The target is 7,8-dihydroneopterin aldolase from Actinomycetota.

Target sequence: MMQGSDLIEVRGLKLRGRIGVTADERSQDQPLVISIAARLDTRAASTTDDLTATLDYEEVVRQISKIVSSEAYSLIETLADRIARTILEHAYVEDVWVRVAKPEAPLAEEVEEVAVEITRSREDLGPPR

Starting nanobody sequence: QVQLQESGGGLVQAGGSLRLSCAVSGITGRVYAAYWYRQAPGKQRELVAIIYSIGFTFYADSAKGRFTISRDNTKNTVYLQMDNLKPEDTAVYYCNADYKGRDYWGQGTQVTVSS

Structure prediction before any mutation:
């Protein structure tokens, strides 16, 4: 949790999840590295003085962990989008950056990792529901 | 092996500008997040700005509207453009980056703003 900041940041969260385009890839856990940065709307936060003081990174980490563990995904883009949308459900989050990396991607070429980075805003989700 | 080197600090009059650079070496690829911090004598180190690899940025309140963080991925260099400098901006400025789960810090560059 960033002190005195309108930002929540989680860097390099190491999880394991089932992800990949093939059924074999989805049948076993793979290492994933997940980072997020969520900007809070400080104007909205100033109307409920307890929420921003009580919100911490542990809640965000638990939500990300649950998303990763609860389902198997074909595309890391889908996982990144799901994480972003879940973080945006927090009332004060204005936009979010999400990075999801597969450091052990099964490619014929030698690469260090395959990763997706996205940004999403409350406006990107369309009208509130 | 991984090294961050700041440059561009110095003495400047109030109202002036400086551009800090942070060159990152010893890596393959790029850092996906870079930070500028500053620390004035007797004060706690404070965040100034963050830039992520796809241009998502964050600024501390003290920096908004006056400072701009940017990066050149081809040179693995992060910049902090500081405009309309005030004596309160006097501090050692540090570059920080996260690379493969580890934090790396530069040695810092002194910025002194005279009135």
């Amino acid at each position: 949790m960033m002190q005195g900041s309108d930002l929540i940041e989680v860097r390099g969260l190491k999880l394991r999840g089932r992800i990949g385009v093939t059924a074999d890839e989805r049948s076993q856990d793979q290492p994933l590295v997940i980072s997020i940065a969520a900007r809070l709307d400080t104007r909205a936060a100033s109307t409920t003085d307890d929420l921003t003081a009580t919100l911490d990174y542990e809640e965000v980490v638990r939500q990300i962990s649950k998303i990763v563990s609860s389902e198997a995904y074909s595309l890391i883009e889908t996982l990144a989008d799901r994480i972003a949308r879940t973080i945006l459900e927090h009332a004060y989050v204005e936009d979010v950056w999400v990075r999801v990396a597969k450091p052990e991607a099964p490619l014929a070429e030698e690469v260090e990792e395959v990763a997706v980075e996205i940004t999403r805003s409350r406006e990107d989700l369309g009208p509130p529901r | 092996q991984v090294q961050l080197q700041e440059s561009g600090g110095g003495l400047v009059q109030a109202g002036g500008s400086l551009r800090l650079s942070c060159a990152v070496s010893g890596i393959t690829g790029r850092v996906y997040a870079a930070y500028w911090y500053r620390q004035a004598p007797g004060k706690q180190r404070e965040l100034v700005a963050i830039i992520y690899s796809i241009g998502f940025t964050f600024y501390a309140d003290s920096a908004k509207g006056r400072f701009t963080i940017s990066r050149d991925n081809t040179k693995n260099t992060v910049y902090l453009q500081m405009d309309n400098l005030k004596p309160e901006d006097t501090a050692v400025y540090y570059c920080n980056a996260d690379y493969k789960g580890r934090d790396y810090w530069g040695q810092g560059t002194q910025v002194t703003v005279s009135s």

All structures and outcomes here are computed predictions, and none has been checked by experiment.

The first step is Tyr52Ile, in the binder's CDR2 (numbering runs sequentially along each chain). The predicted complex is far looser than with the starting design, which remains the baseline. Tyr52 hydrogen-bonds to the target's Glu9 and rests against Ala37 and Trp97. Isoleucine has neither the ring nor the hydroxyl, and the altered binder cannot be placed reliably.

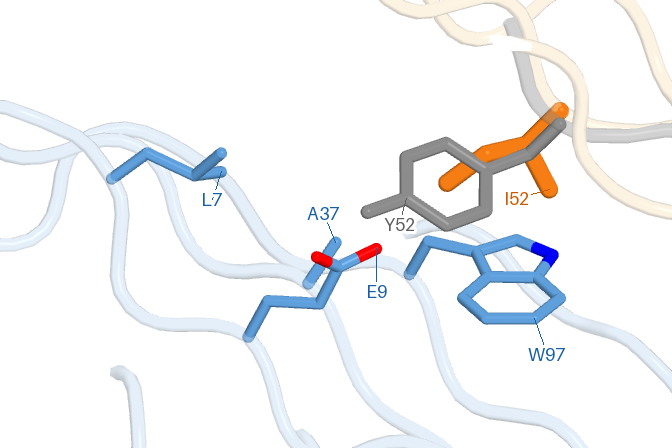
Tyr52Ile, with the old side chain in gray, the new one in orange, and target residues Leu7, Glu9, Ala37 and Trp97 in blue. The close-ups each come from a single predicted structure, whose polar contacts are dashed; some don't hold up in repeat predictions, and the text doesn't count them.

Under Asp98Tyr, in CDR3, predicted affinity goes up, and the substitution joins the baseline. Both side chains lie against the target's Arg11, so the contacts alone do not explain the gain. The larger tyrosine may simply fit the long arginine side chain better.

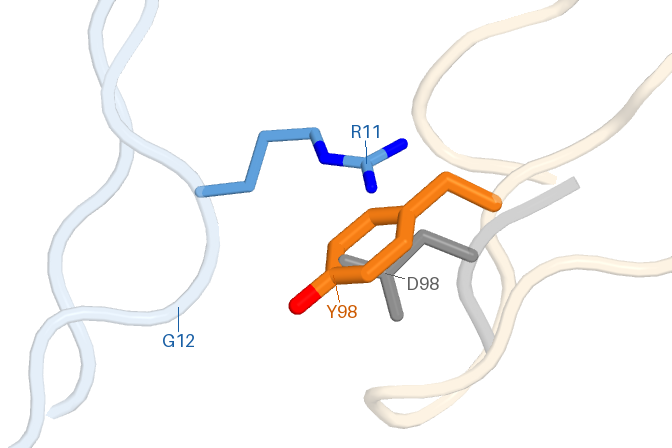
Asp98Tyr beside the target's Arg11 and Gly12.

Next comes Ile54Leu in CDR2. It enhances modelled binding and is carried forward. Isoleucine touches the target's Trp97, Glu117, Ile118 and Thr119. Leucine keeps all but Trp97, which now forms a hydrogen bond with the binder's Ser53. Moving the side chain's branch away from the backbone perhaps lets the loop settle differently.

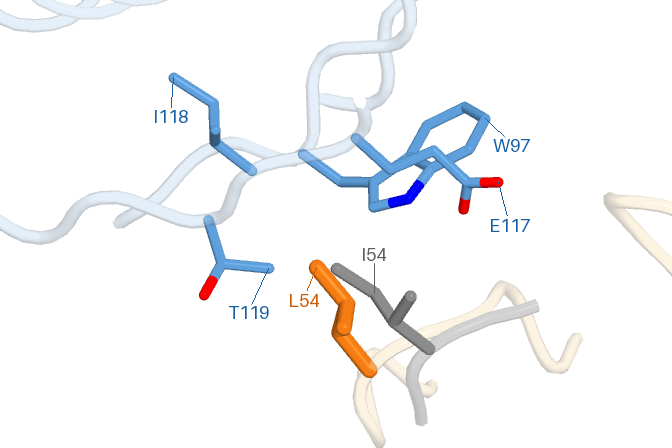
Ile54Leu with target residues Trp97, Glu117, Ile118 and Thr119.

As far as predicted binding goes, Tyr52Met/Phe56Leu is highly detrimental. In the baseline, Tyr52 bonds to the target's Glu9, while Phe56 spreads across Ala37, Arg39, Asp95, Val96, Trp97 and Thr119 on the target's strands. Without these two CDR2 rings, no dependable binding arrangement emerges, and the loss cannot be assigned to either alone.

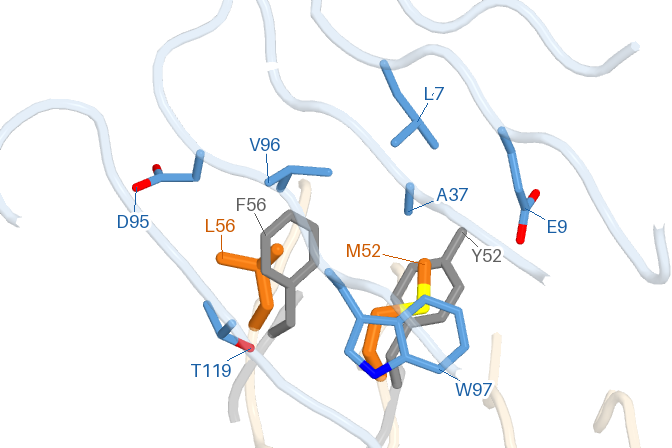
Tyr52Met/Phe56Leu among target residues including Glu9, Ala37, Trp97 and Thr119.

Expected affinity after Lys100His, in CDR3, is about unchanged, so the baseline keeps lysine. Its salt bridge to the target's Glu112 gives way to a histidine that only grazes Glu112 and Glu113. This suggests that the charge pair adds little, as is common for salt bridges exposed to water.

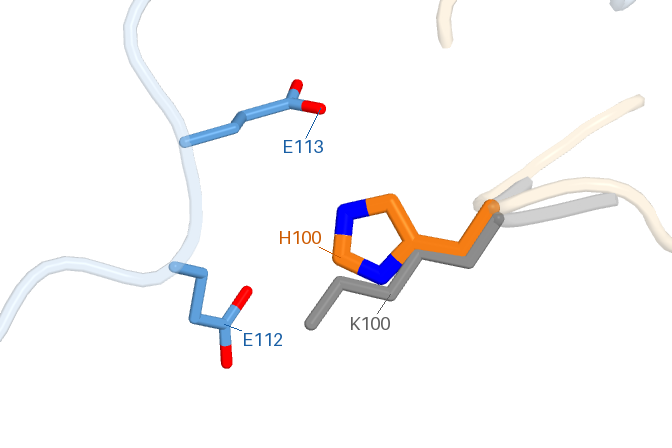
Lys100His near the target's Glu112 and Glu113.

If the binder acquires Tyr32Leu in CDR1, the complex is predicted to be about as stable as before. Tyrosine leans on the target's Arg99. Leucine reaches both Arg99 and Trp97, and the binder's Tyr52 gains packing against the target's Glu9. The added contacts bring no clear benefit, and the substitution is left behind.

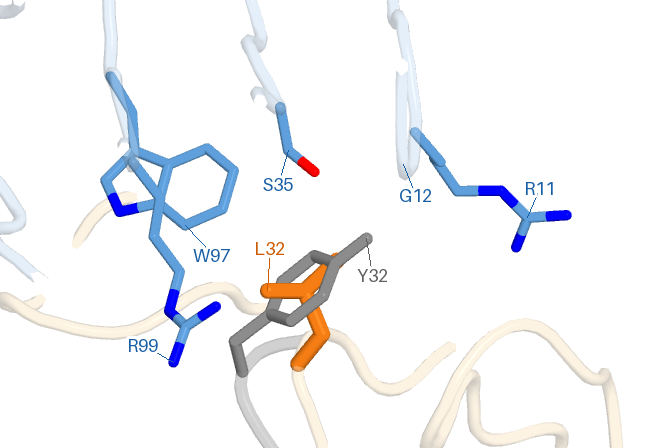
Tyr32Leu with target residues including Ser35, Trp97 and Arg99.

With Tyr35Gln in CDR1, the modelled complex is much looser than with the baseline. Tyr35 hydrogen-bonds to the target's Glu9 and Arg11 and also presses against Glu9. Glutamine keeps only the Arg11 bond, and the binder's Ser53 loses its bond to the target's Trp97. A rigid ring tipped with a hydroxyl seems better able to serve both charged partners at once.

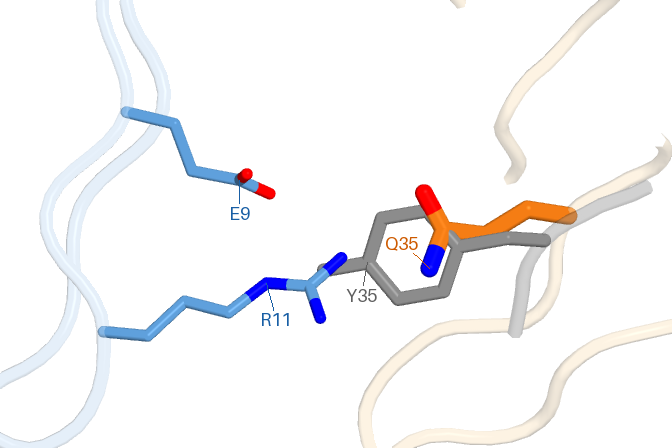
Tyr35Gln beside the target's Glu9 and Arg11.

Under Ser53Thr/Tyr98Glu, computed affinity holds roughly steady, and the baseline stays put. Threonine preserves serine's hydrogen bonds to the target's Trp97 and Glu117 and adds packing against Glu117. Glu98 only brushes the target's Arg11, where tyrosine sat snugly. Both substitutions may be tolerated, or one may offset the other.

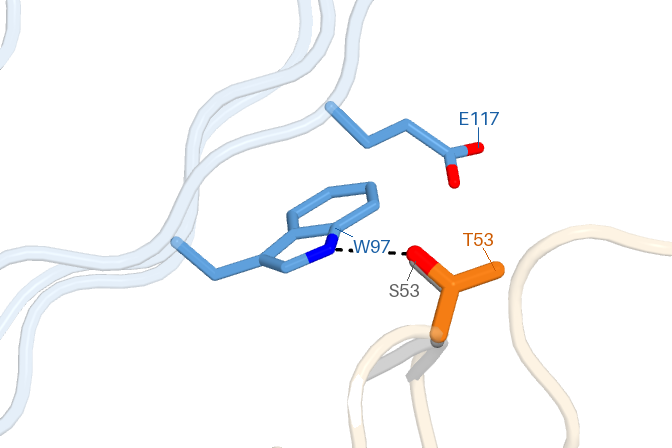
Ser53Thr with the target's Trp97 and Glu117.

Here Ser53Val is examined, and predicted binding is greatly diminished. Valine touches the target's Glu117 but cannot make serine's hydrogen bonds to it or to Trp97. Valine is nearly threonine's shape, with a methyl in place of the hydroxyl, so this spot beside a charged residue probably favors a polar group.

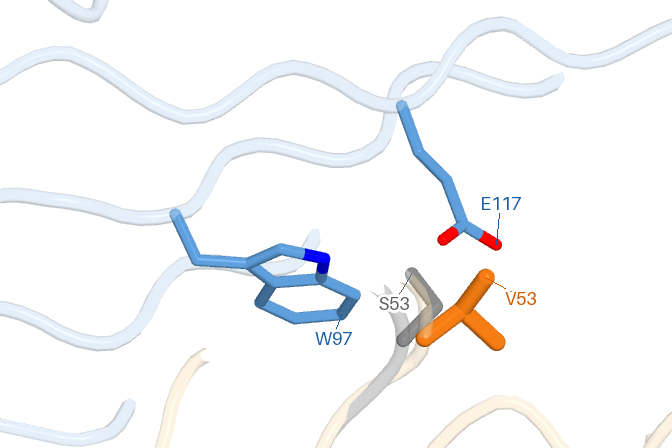
Ser53Val with the target's Trp97 and Glu117.

For modelled binding, Tyr52Phe/Leu54His is strongly detrimental. Phenylalanine still lies against the target's Glu9, Ala37 and Trp97, but has no hydroxyl to bond with Glu9. Histidine retains leucine's contact with the target's Glu117 while losing Ile118 and Thr119. The missing hydrogen bond is a plausible cause, but so is the reduced packing at position 54.

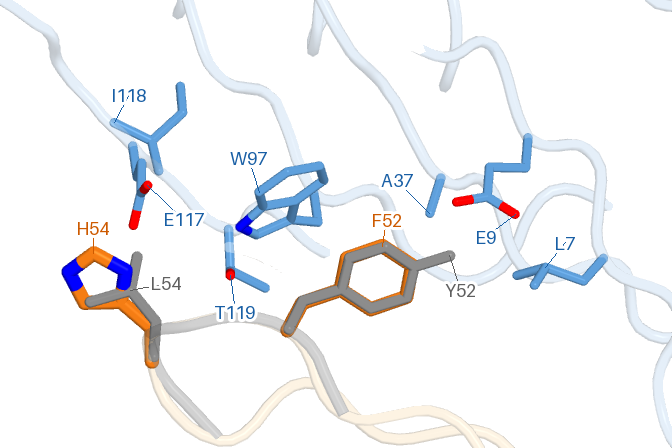
Tyr52Phe/Leu54His among target residues including Glu9, Trp97, Glu117 and Thr119.

Predicted affinity after Tyr52Ile, now made on the baseline carrying Tyr98 and Leu54, is sharply reduced. Once again, removing the tyrosine that meets the target's Glu9, Ala37 and Trp97 leaves the binder without a convincing placement. The gains made elsewhere apparently cannot cover for it.

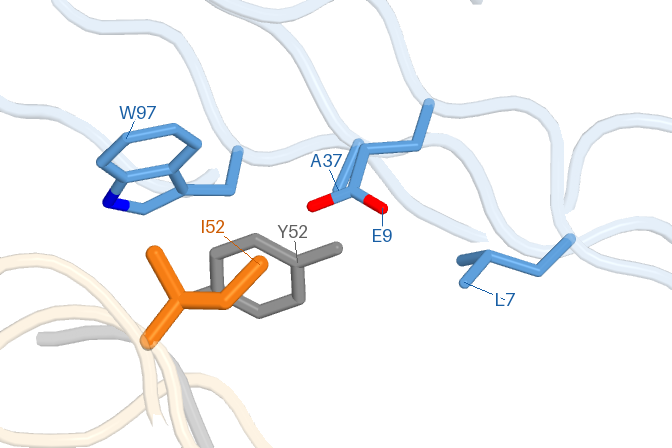
Tyr52Ile beside target residues Leu7, Glu9, Ala37 and Trp97.

If the binder takes on Thr28Gln/Tyr98Thr, the complex is expected to be less stable. Position 28, in CDR1, only skims the target's Glu112 either way, while Thr98 largely gives up tyrosine's contact with Arg11. The binder's Tyr35 and Tyr37 gain contacts with that arginine and its Lys100 settles against Glu112, but Ser53 loses its bond to the target's Trp97. The shorter side chain at 98 may be responsible, though this step does not isolate it.

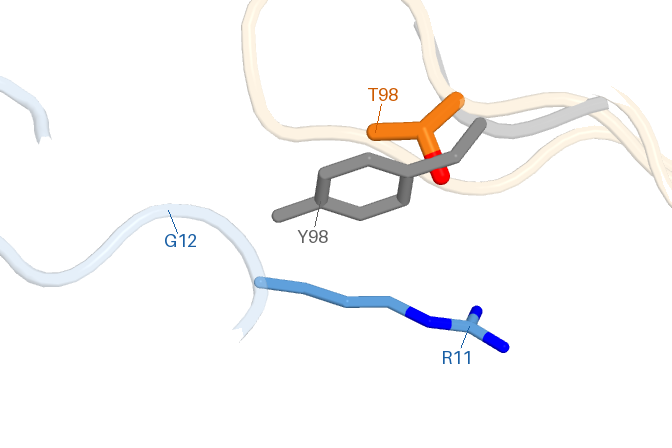
Tyr98Thr near the target's Arg11 and Gly12.

The binder bearing Tyr52Lys/Tyr98Asp forms a far looser predicted complex than the baseline does. Lysine makes a salt bridge with the target's Glu9 and still touches Trp97, but loses Ala37, and Asp98 has no lasting target contact. The binder's Phe56 also slips off the target's Asp95, Val96 and Thr119. Neither the salt bridge nor new contacts from the binder's Tyr35, Tyr37 and Asn96 to the target's Arg11 appear to replace the lost aromatic packing.

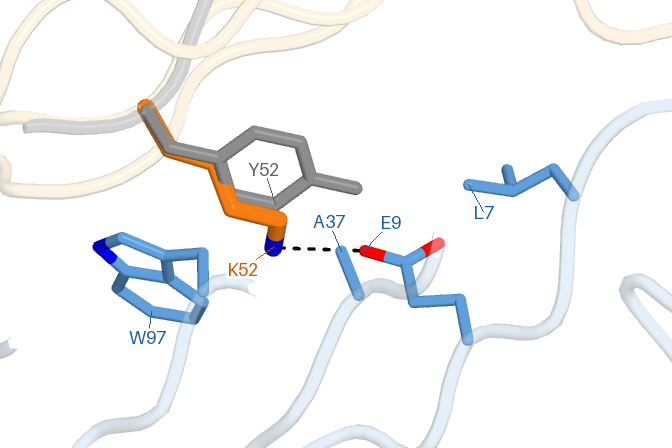
Tyr52Lys with target residues Leu7, Glu9, Ala37 and Trp97.

Under Tyr32Thr/Gly55Asn, predicted affinity rises, and both substitutions enter the baseline. Position 32 trades the target's Arg99 for Trp97, while Asn55 in CDR2 lightly touches the target's Thr119, where glycine had no regular contact. The binder's Tyr52 gains packing against the target's Glu9. Meanwhile, its Ser53 loses the hydrogen bonds to the target's Trp97 and Glu117, and its Leu54 leaves Glu117. These mixed changes do not readily explain the gain, and neither substitution can take sole credit.

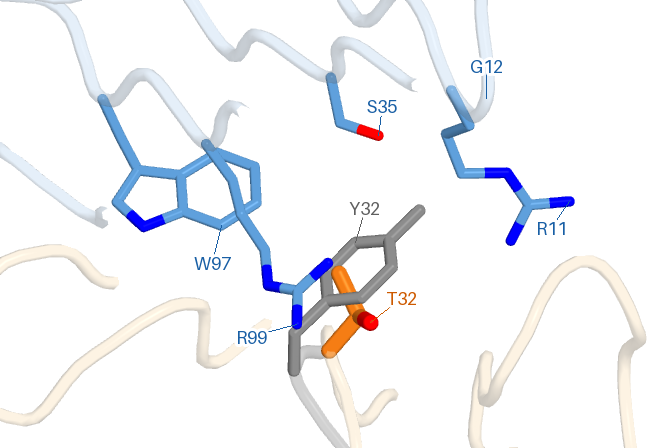
Tyr32Thr with target residues including Ser35, Trp97 and Arg99.

The next step, Arg30Asn/Tyr52Val, greatly diminishes computed binding. Arg30 in CDR1 forms a salt bridge with the target's Glu117, whereas asparagine finds no steady partner. Valine keeps only the target's Trp97, losing tyrosine's contacts with Leu7, Glu9 and Ala37. That fits the other replacements of Tyr52, although the lost salt bridge may contribute too.

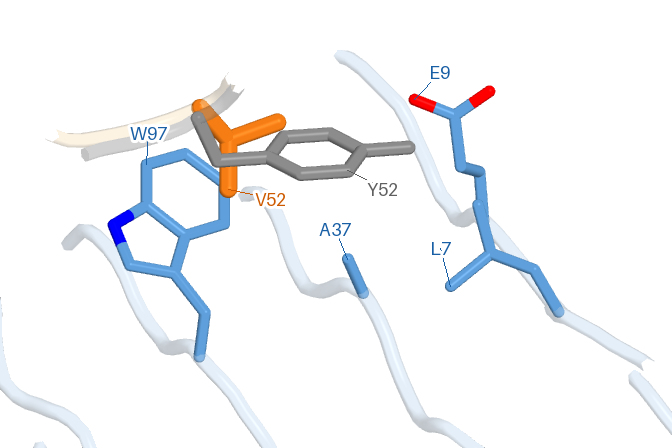
Tyr52Val beside target residues Leu7, Glu9, Ala37 and Trp97.

As far as predicted binding goes, Asp103Gly in CDR3 is detrimental. Aspartate's salt bridge to the target's Arg11 disappears, and new packing between the binder's Lys100 and the target's Glu112 does not compensate. This charge pair seems to matter, though glycine could also make the loop floppier.

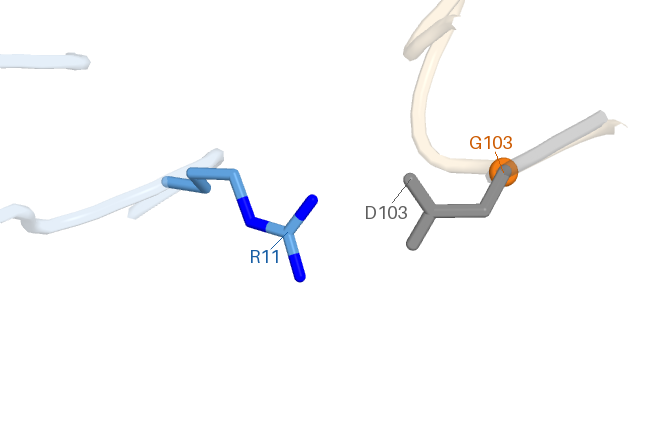
Asp103Gly near the target's Arg11.

Expected affinity after Ser53Val, retried on the baseline with Thr32 and Asn55, is much reduced. Serine now only grazes the target's Trp97, Glu117 and Thr119. Valine sits against Trp97 and Glu117, and the binder's Leu54 regains the target's Glu117, Ile118 and Thr119. Lost hydrogen bonds cannot explain the result this time. Crowding a charged glutamate with a nonpolar group may be the cost common to both valine steps.

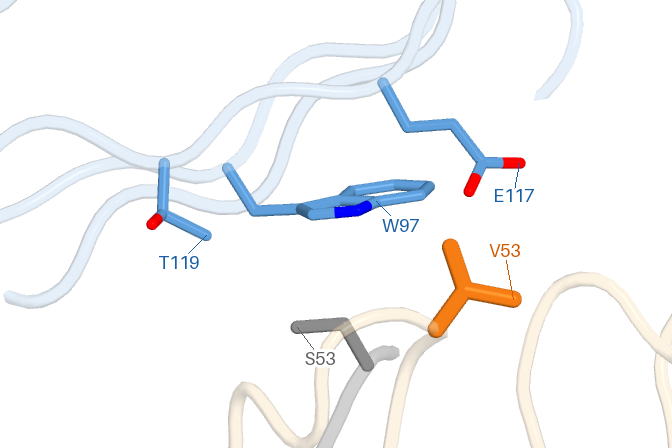
Ser53Val with target residues Trp97, Glu117 and Thr119.

The best design overall carries Tyr32Thr/Ile54Leu/Gly55Asn/Asp98Tyr and is predicted to bind far better than the starting nanobody.

Final sequence: QVQLQESGGGLVQAGGSLRLSCAVSGITGRVTAAYWYRQAPGKQRELVAIIYSLNFTFYADSAKGRFTISRDNTKNTVYLQMDNLKPEDTAVYYCNAYYKGRDYWGQGTQVTVSS

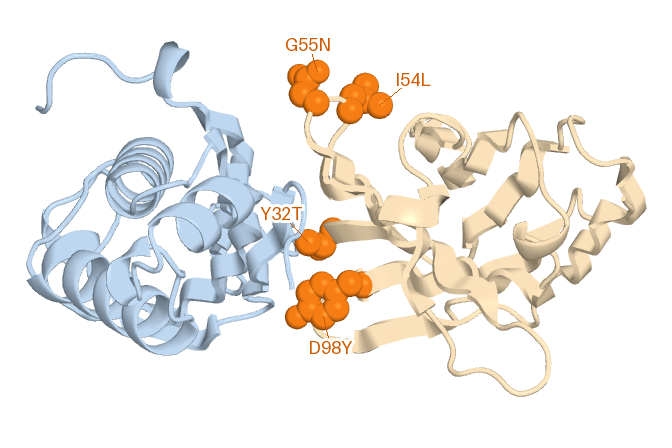
The whole final complex, with the target in pale blue, the binder in pale orange and the side chains that differ from the start as orange spheres.

The predictions favor a binder that lays aromatic side chains across this target's strands and gives its Glu9 and Arg11 polar partners. On the binder, that means tyrosine at 52, to cover the target's Ala37 and Trp97 while bonding to Glu9, and tyrosine at 35, to link Glu9 and Arg11. The binder's Phe56 covers a broad neighboring patch, though it is never changed alone. Around the target's Arg11, the favored binder residues are an acidic Asp103 and a large Tyr98.

Elsewhere on the binder, the predictions prefer a small hydroxyl-bearing residue at 53, leucine over isoleucine at 54, and Thr32 together with Asn55. Position 32 also tolerates leucine, and position 100 histidine. They argue against replacing Tyr52 or Tyr35, putting valine at 53, or stripping the side chain from Asp103, even when the change creates new contacts nearby.